Mutations in a minibinder against a Haloarcula PadR-domain protein

The target was a transcription regulator PadR N-terminal domain-containing protein from Haloarcula, possibly one domain of the full protein. The site lay along a largely hydrophobic helix toward its C-terminus and extended onto a neighbouring surface with polar and charged side chains.

Target sequence: MPVKESADELMGVDEGSQVKPYLALPPSQRVMLHETAALDGSPWGGAIISSALENGADISERQGYRALNTLTDKGILREVNPEGAANQYEVTQKGRQAMKAMRKHVQEALAVVNGNASSKGRTSSFR

The starting binder had 65 residues, with two helices joined by a short loop.

Starting sequence: SEELRRLLERLAAYNRAKRALEDYMAGFPHGELADKSKRALVKVDRKIADTKRQIYEYLRENPNQ

The two are predicted to dock like this:
């Protein structure tokens, strides 16, 4: 049995069995959530979109507003309108928990790559 | 074989980690973990290549597979 053929077959099967259970949000919605959390107060939608664009997000204004609306529908953001018709946004507790889960997911991947995974019972520092 | 199984599990773990880092960078290109993730992506590619090499060497030395 050719060594190369057997190895390729085994490696290919293993890659094809991966599941993506960790993507709670599409990338555009994750970017808009992060930008909303990074700005002070209850930022206006335009300010959130401008901040995302300044940070290199590949979105249009329309896509940005759609992401804000979808995040609001999911309960990750909420709209606040203290003094006018234009909407301001806040991150909910659900939204902060989603960001924490994403950070934990990435930190676990970093630990695997860097060899610091929970070998020897390591407990992550409080975050 | 236990060695081959261990190597395949290691490869799978690196592939999953690579996917997680890629997903983070797509959503948070300037997030607090962006620099670490970018560096780790380079490292994980090397670890995947090394693990694949070890699998090839194992199979060459144990041709009853």
């Amino acid at each position: 049995m050719p060594v190369k053929e057997s190895a390729d077959e085994l490696m290919g099967v293993d890659e094809g069995s991966q599941v993506k259970p960790y993507l709670a949000l599409p990338p555009s919605q994750r970017v808009m959530l992060h930008e909303t959390a990074a700005l002070d107060g209850s930022p206006w939608g335009g300010a959130i979109i401008s901040s995302a664009l300044e940070n290199g997000a590949d979105i249009s204004e329309r896509q940005g507003y759609r992401a804000l609306n979808t995040l609001t529908d999911k309960g990750i953001l909420r709209e606040v309108n203290p003094e006018g018709a234009a909407n301001q946004y806040e991150v909910t507790q659900k939204g902060r928990q989603a960001m924490k889960a994403m950070r934990k997911h990435v930190q676990e991947a970093l630990a695997v790559v860097n060899g610091n995974a929970s070998s020897k019972g390591r407990t992550s520092s409080f975050r | 074989s236990e060695e081959l199984r261990r190597l395949l599990e290691r490869l799978a773990a690196y592939n999953r980690a690579k996917r997680a880092l890629e997903d983070y960078m797509a959503g948070f290109p300037h997030g607090e973990l962006a620099d670490k993730s970018k560096r780790a992506l380079v490292k994980v590619d090397r670890k995947i290549a090394d693990t694949k090499r070890q699998i090839y060497e194992y199979l060459r030395e144990n041709p009853n597979q």

Every structure and binding outcome here came from computational prediction, and none was measured. In each round, mutations were made in the parent sequence, meaning the best design up to that point, and judged against it. Target residues are marked as such, and all others belong to the binder.

Round 1. The predicted affinity of the variant with p.Arg16Leu, p.Ser37Trp and p.Leu59Lys came out behind that of the parent sequence. Ser37, on helix 2, had only grazed target Val106 and Leu110, whereas tryptophan rested against both. However, the binder shifted, and Leu33 and Lys36 lost their hold on those same residues. The bulky ring may have displaced its neighbours, although the mutations at 16 and 59, both without lasting target contact, could not be excluded.

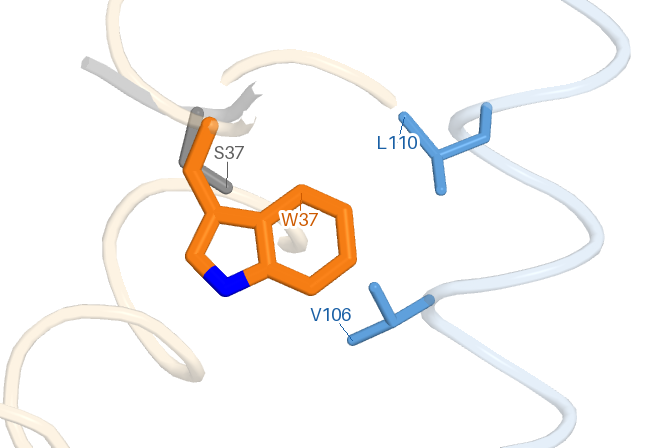
The p.Ser37Trp site with target Val106 and Leu110, showing the old side chain in gray, the new in orange and target residues in blue. In every panel, a dashed line is a polar contact in that particular model; some don't hold up in repeat predictions, and the text doesn't count them.

Round 2. Following p.Ala20Phe, p.Asp23Arg and p.Tyr56Phe, predicted binding was enhanced. On helix 1, Phe20 kept alanine's contact with target His105 and also reached target Met102, plausibly burying more hydrophobic surface. Arg23 formed a salt bridge with target Glu5 and a hydrogen bond to the backbone of target Leu23, but put a positive charge near target Arg30. Position 56 made no lasting contact. The binder shifted, moving Phe28 from target His34 to target Gly56 and Ala57. No mutation could be credited alone, and all three were carried forward.

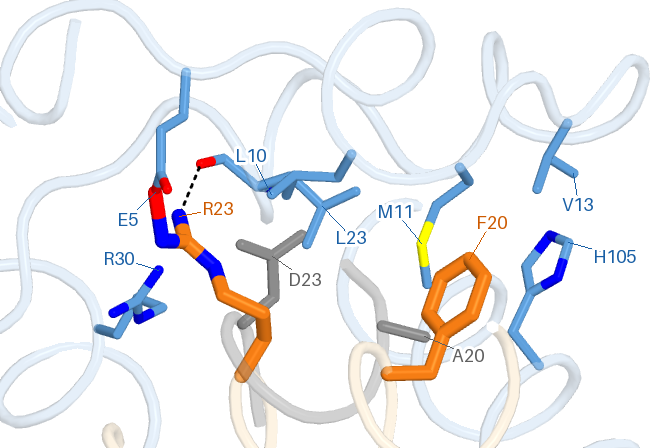
The p.Ala20Phe and p.Asp23Arg sites with target Glu5, Leu23, Arg30 and His105.

Round 3. The p.Arg23Glu and p.Gly31Pro mutations together reduced modelled affinity. Glu23 gave up the salt bridge to target Glu5 and merely brushed target Leu23 and Arg30. Neither residue at loop position 31 engaged the target, but adjacent His30 lost its hydrogen bond to target Glu35. Either the charge reversal or proline's restriction of the loop backbone could have been responsible.

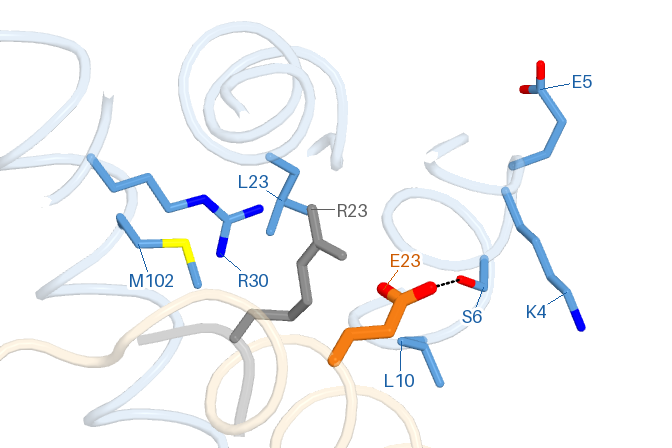
The p.Arg23Glu site with target Glu5, Leu23 and Arg30.

Round 4. The variant with p.Ala17Met and p.Phe20Ala was predicted to bind far less tightly than the parent sequence. It could not be placed reliably on the target, so its contacts were unknown. Ala17 had fitted against target Ala109 and Val112, and Phe20 against target Met102 and His105. Crowding at the first position, a cavity at the second, or both might have explained the loss.

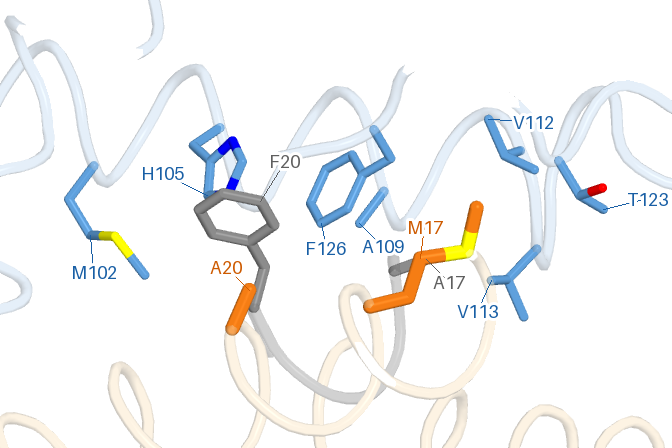
The p.Ala17Met and p.Phe20Ala sites with target Met102, His105, Ala109 and Val112.

Round 5. With p.Tyr24Leu built in, the binder was expected to be a looser partner for the target. Leucine touched target Met102 and Val106 from helix 1, as tyrosine had, while Phe28 moved back to target His34 and His30 left target Ala38. The broad aromatic ring may have fitted this patch better, though the contacts at 24 did not themselves explain the difference.

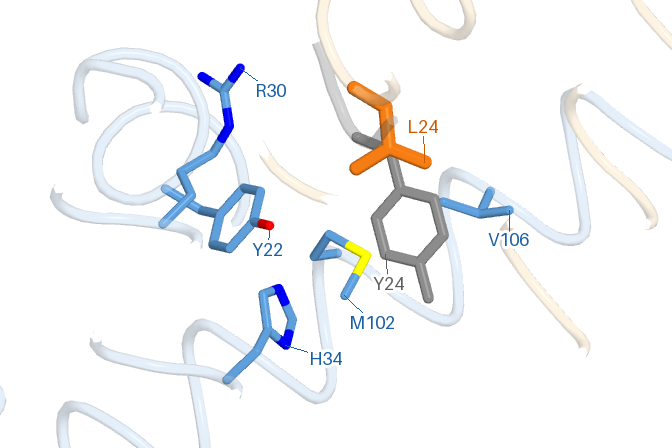
The p.Tyr24Leu site with target Tyr22, Met102 and Val106.

Round 6. For p.Gly27Glu with p.Ala40Asp, the computed verdict was a large loss of affinity. Gly27, at the end of helix 1, had lain just within reach of target Arg30, Val31 and His34, and glutamate made a salt bridge with that arginine. Asp40 kept contact with target Val113 and added a hydrogen bond to target Asn114. Crowding at 27, or a charge against hydrophobic surface at 40, may have outweighed these new polar bonds.

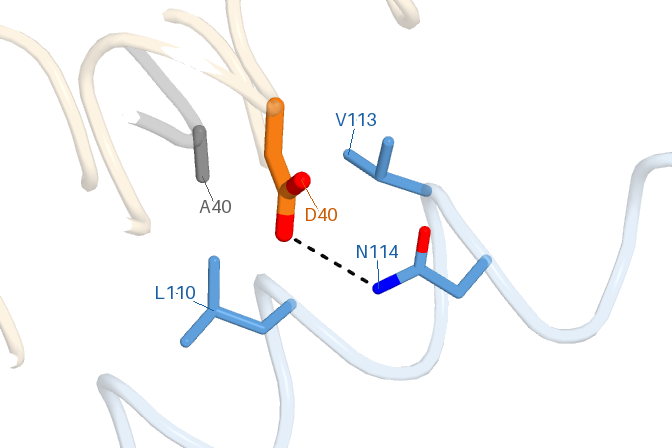
The p.Ala40Asp site with target Leu110, Val113 and Asn114.

Round 7. Set against the parent sequence, the variant with p.Arg6Lys and p.Ala40Tyr came out behind in predicted affinity. Position 6 stayed out of the interface. Where Ala40 had met target Val113, tyrosine spread across target Leu110, Val113 and Asn114, hydrogen bonding to the last. His30 meanwhile lost its bond to target Glu35, suggesting that bulk on helix 2 might disturb the fit elsewhere.

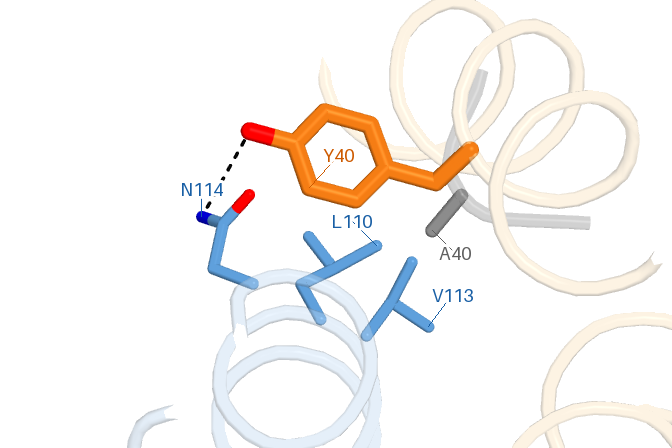
The p.Ala40Tyr site with target Leu110, Val113 and Asn114.

Round 8. Following p.His30Lys, modelled binding was reduced. In the loop, histidine had hydrogen bonded to target Glu35 and nestled against it and target Ala38 and Asn55. Lysine retained only the asparagine contact. A compact polar ring apparently suited this spot better than a flexible cation, despite the nearby acid.

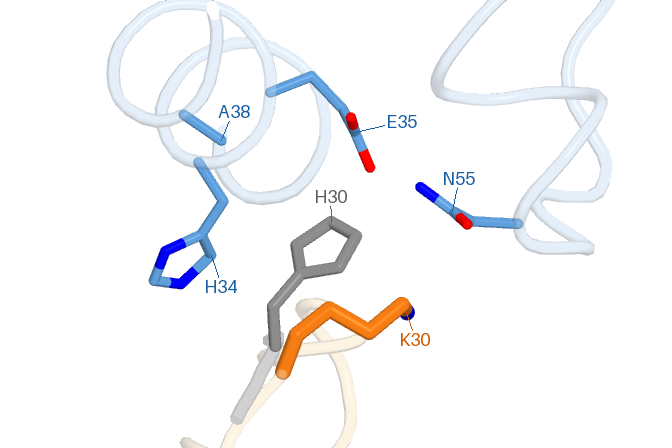
The p.His30Lys site with target Glu35, Ala38 and Asn55.

Round 9. The p.Tyr14Leu mutation was about neutral for predicted affinity. Both side chains leaned on target Val112 from helix 1, so hydrophobic contact seemed sufficient there without the ring or hydroxyl. A new hydrogen bond from Lys47 to the backbone of target Val113 brought no evident advantage, and the parent sequence was retained.

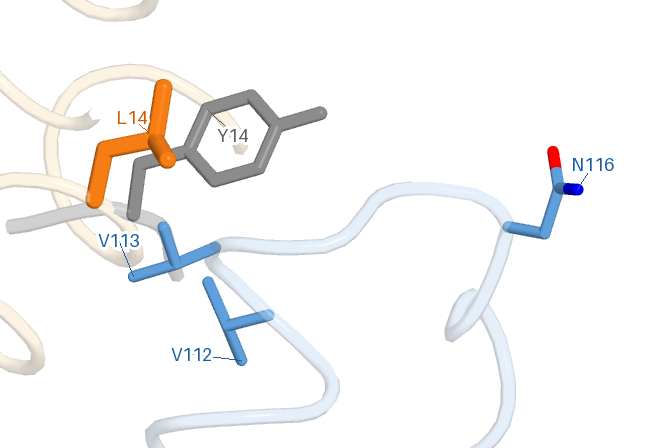
The p.Tyr14Leu site with target Val112, Val113 and Asn116.

Round 10. The variant with p.Arg23His, p.Tyr24Gly and p.Leu33Met was computed to bind less tightly than the parent sequence. His23 lacked the salt bridge to target Glu5 but hydrogen bonded to target Arg30, and Met33 kept leucine's contacts with target Arg103, Val106 and Gln107. Gly24 scarcely reached target Met102 and Val106. That lost packing, along with glycine's low helix propensity, was a plausible cause but was not tested alone.

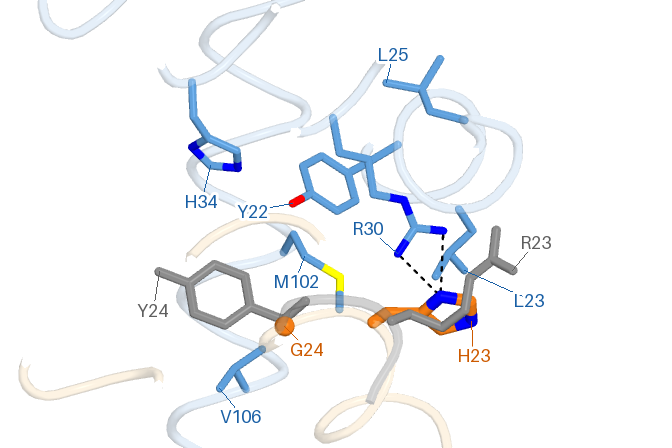
The p.Arg23His and p.Tyr24Gly sites with target Leu23, Arg30, Met102 and Val106.

Round 11. With p.Gly27Glu alone, the binder became a far looser partner in the prediction. Glu27 again paired with target Arg30, but the binder shifted, Phe28 left target Gly56 and Ala57, and His30 lost its bond to target Glu35. The close approach of this helix end probably left little room for a side chain. This mutation was enough to account for round 6, leaving the effect of Asp40 unresolved.

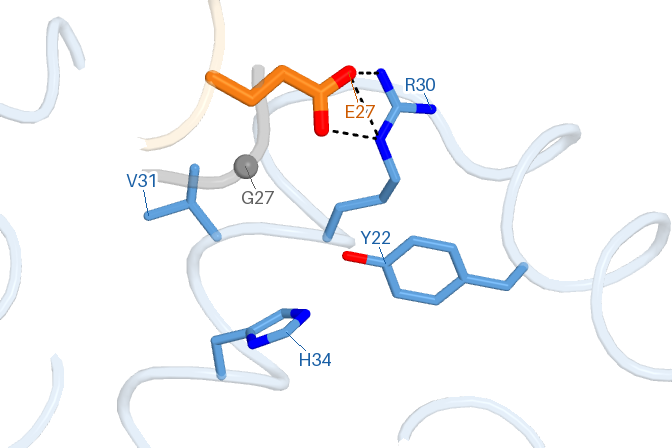
The p.Gly27Glu site with target Arg30, Val31 and His34.

Round 12. For p.Phe20Leu, p.Ala40Ser and p.Lys43Gln, the prediction pointed to a loss of affinity. In a shifted pose, Leu20 touched target Leu23 and Ala109 as well as target Met102 and His105, and Ser40 stayed against target Val113. Gln43 gave up lysine's packing against target Val113 and its hydrogen bond to target Asn114. The weakened contact at 43 and the missing ring at 20 could both have contributed.

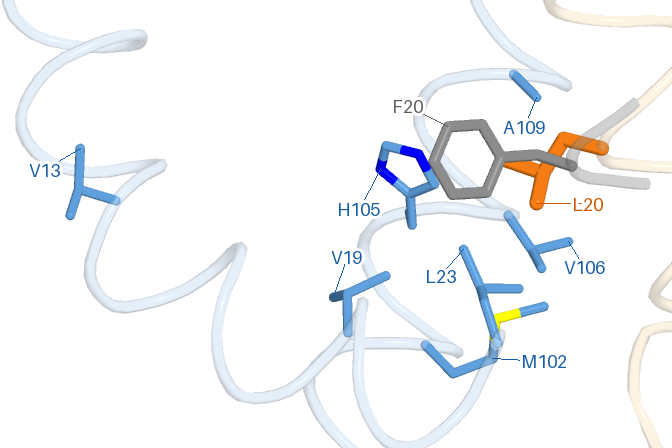
The p.Phe20Leu site with target Leu23, Met102, His105 and Ala109.

Round 13. The modelled affinity of the variant with p.Ala17Ile and p.Phe20Leu trailed that of the parent sequence. Ile17 additionally reached target Val113, and Leu20 target Val106. The binder moved, however, separating Tyr14 from target Val112 and Leu21 from target Ala109. A larger residue at 17 may have wedged the helices of binder and target apart, but as in round 4, position 20 had changed too.

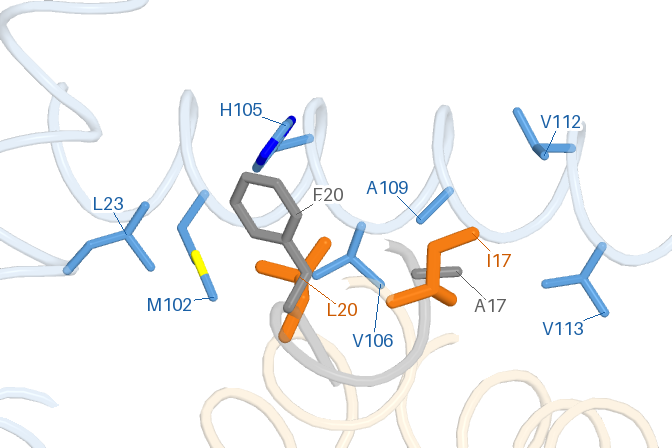
The p.Ala17Ile and p.Phe20Leu sites with target Val106, Ala109, Val112 and Val113.

Round 14. Following p.Arg23Glu alone, predicted binding was enhanced. Glutamate lost the link to target Glu5 but stayed against target Leu23 and made a salt bridge and a backbone hydrogen bond with target Arg30. Replacing repulsion with attraction probably explained the gain. In the loop, Phe28 settled on target His34, and His30 bonded to the backbone of target Asn55. The mutation was carried forward, and the contrast with round 3 implicated Pro31 in that earlier loss.

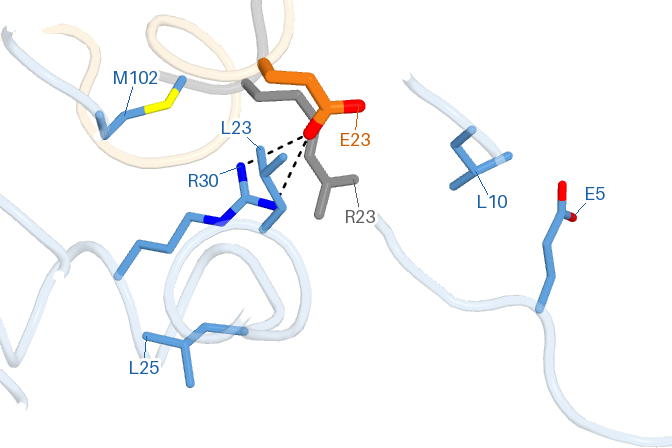
The p.Arg23Glu site with target Glu5, Leu23, Arg30 and Met102.

Round 15. The p.Phe20Leu mutation by itself reduced computed affinity. Leucine still met target Met102 and His105 but missed target Met11, which phenylalanine reached in this parent sequence, and Ala17 parted from target Val112. The smaller, branched side chain seemed unable to span the pocket as the ring did.

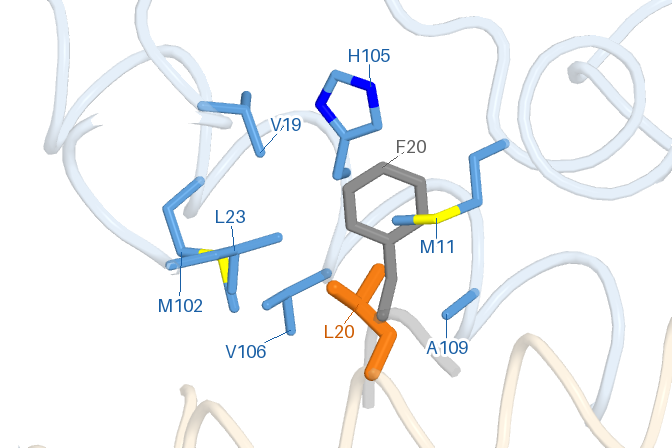
The p.Phe20Leu site with target Met11, Met102 and His105.

Round 16. The variant with p.Leu7Lys and p.Gly27Tyr was predicted to bind far less tightly than the parent sequence. Position 7 had no persistent contact either way. Gly27 had formed a backbone-to-backbone hydrogen bond with target Val31, whereas tyrosine lay against target Pro27 instead. The binder shifted, breaking hydrogen bonds from Glu23 to target Arg30 and from His30 to target Asn55. Together with round 11, this suggested a lack of space at 27.

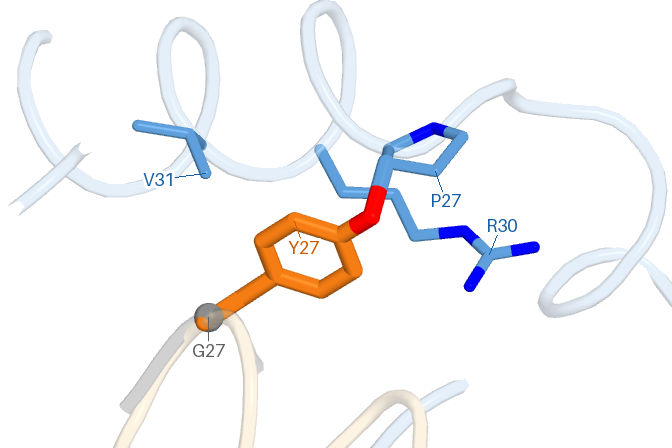
The p.Gly27Tyr site with target Pro27, Arg30 and Val31, the old binder overlaid on the new pose.

Round 17. With p.Phe20His and p.Ala40Ile introduced, the binder was expected to be a much looser partner. No dependable bound arrangement emerged to explain why. Histidine may have been too polar to replace phenylalanine between target Met11, Met102 and His105, or isoleucine too bulky for alanine's place against target Val113.

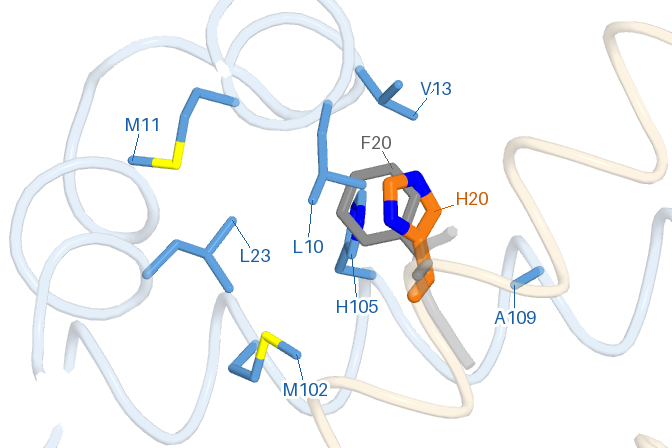
The p.Phe20His site with target Met11, Met102 and His105.

Round 18. For p.Arg10Trp with p.Phe20Tyr, the computed verdict was a gain in affinity. Arg10, on helix 1, had only skimmed target Thr123 and Phe126, while tryptophan lay against target Ser118 and Ser119. Tyr20 preserved phenylalanine's contacts, added target Leu23 and hydrogen bonded to the backbone of target Met11, presumably through its hydroxyl. Glu32 also gained a salt bridge with target Arg103. Either mutation could have supplied the benefit, and both were carried forward.

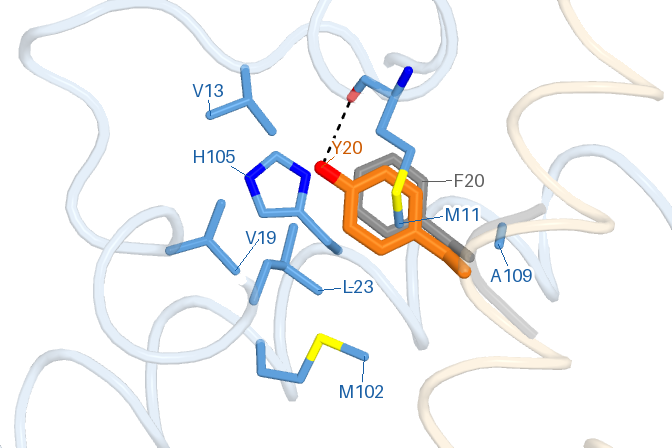
The p.Phe20Tyr site with target Met11, Leu23, Met102 and His105.

Round 19. The predicted affinity of the p.Glu32Tyr variant came out behind that of the parent sequence. The loop's salt bridge to target Arg103 disappeared, and tyrosine found no stable partner. New packing of Leu33 against that arginine and of Tyr24 against target Met102 apparently did not make up for the charge pair.

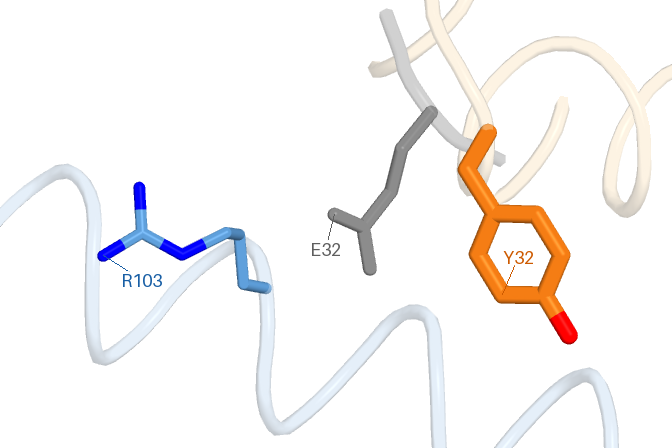
The p.Glu32Tyr site with target Arg103.

The best design overall came from round 18 and was predicted to bind far better than the starting binder, with a confidently modelled interface. Relative to the start, it carried p.Arg10Trp, p.Ala20Tyr, p.Asp23Glu and p.Tyr56Phe, the last with no demonstrated role.

Final sequence: SEELRRLLEWLAAYNRAKRYLEEYMAGFPHGELADKSKRALVKVDRKIADTKRQIFEYLRENPNQ

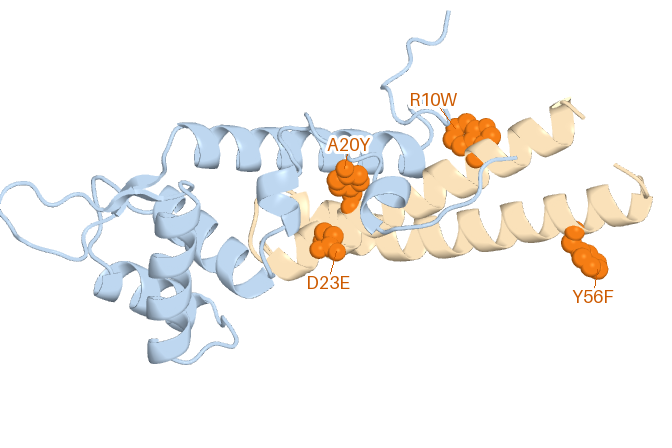
The whole final complex, with the target in pale blue, the binder in pale orange and side chains that differ from the start as orange spheres.

The predictions favored a large aromatic side chain at binder position 20, among target Met11, Leu23, Met102 and His105. Phenylalanine outperformed leucine, and the best design used tyrosine, which added a hydrogen bond, alongside Trp10 against target Ser118 and Ser119. Tyrosine was also preferred to leucine at 24, over target Val106, whereas either served at 14. Ala17, Leu21, Leu33, Lys36, Ala40, Lys43 and Val44 covered the target's hydrophobic helix face. At its edge, the predictions favored acids opposite the target's arginines, Glu23 for target Arg30 and Glu32 for target Arg103, along with histidine at 30 and glycine at 27.

The clearest thing to avoid was a sizeable side chain at 27, even one that made a salt bridge. Proline at 31 also appeared unfavorable. Larger residues at 17, 37 and 40 occurred only in variants with weaker predicted binding, though always alongside other mutations. Overall, the predictions favored filling the pocket at 20 and matching the target's charges while keeping side chains small where the two proteins came closest.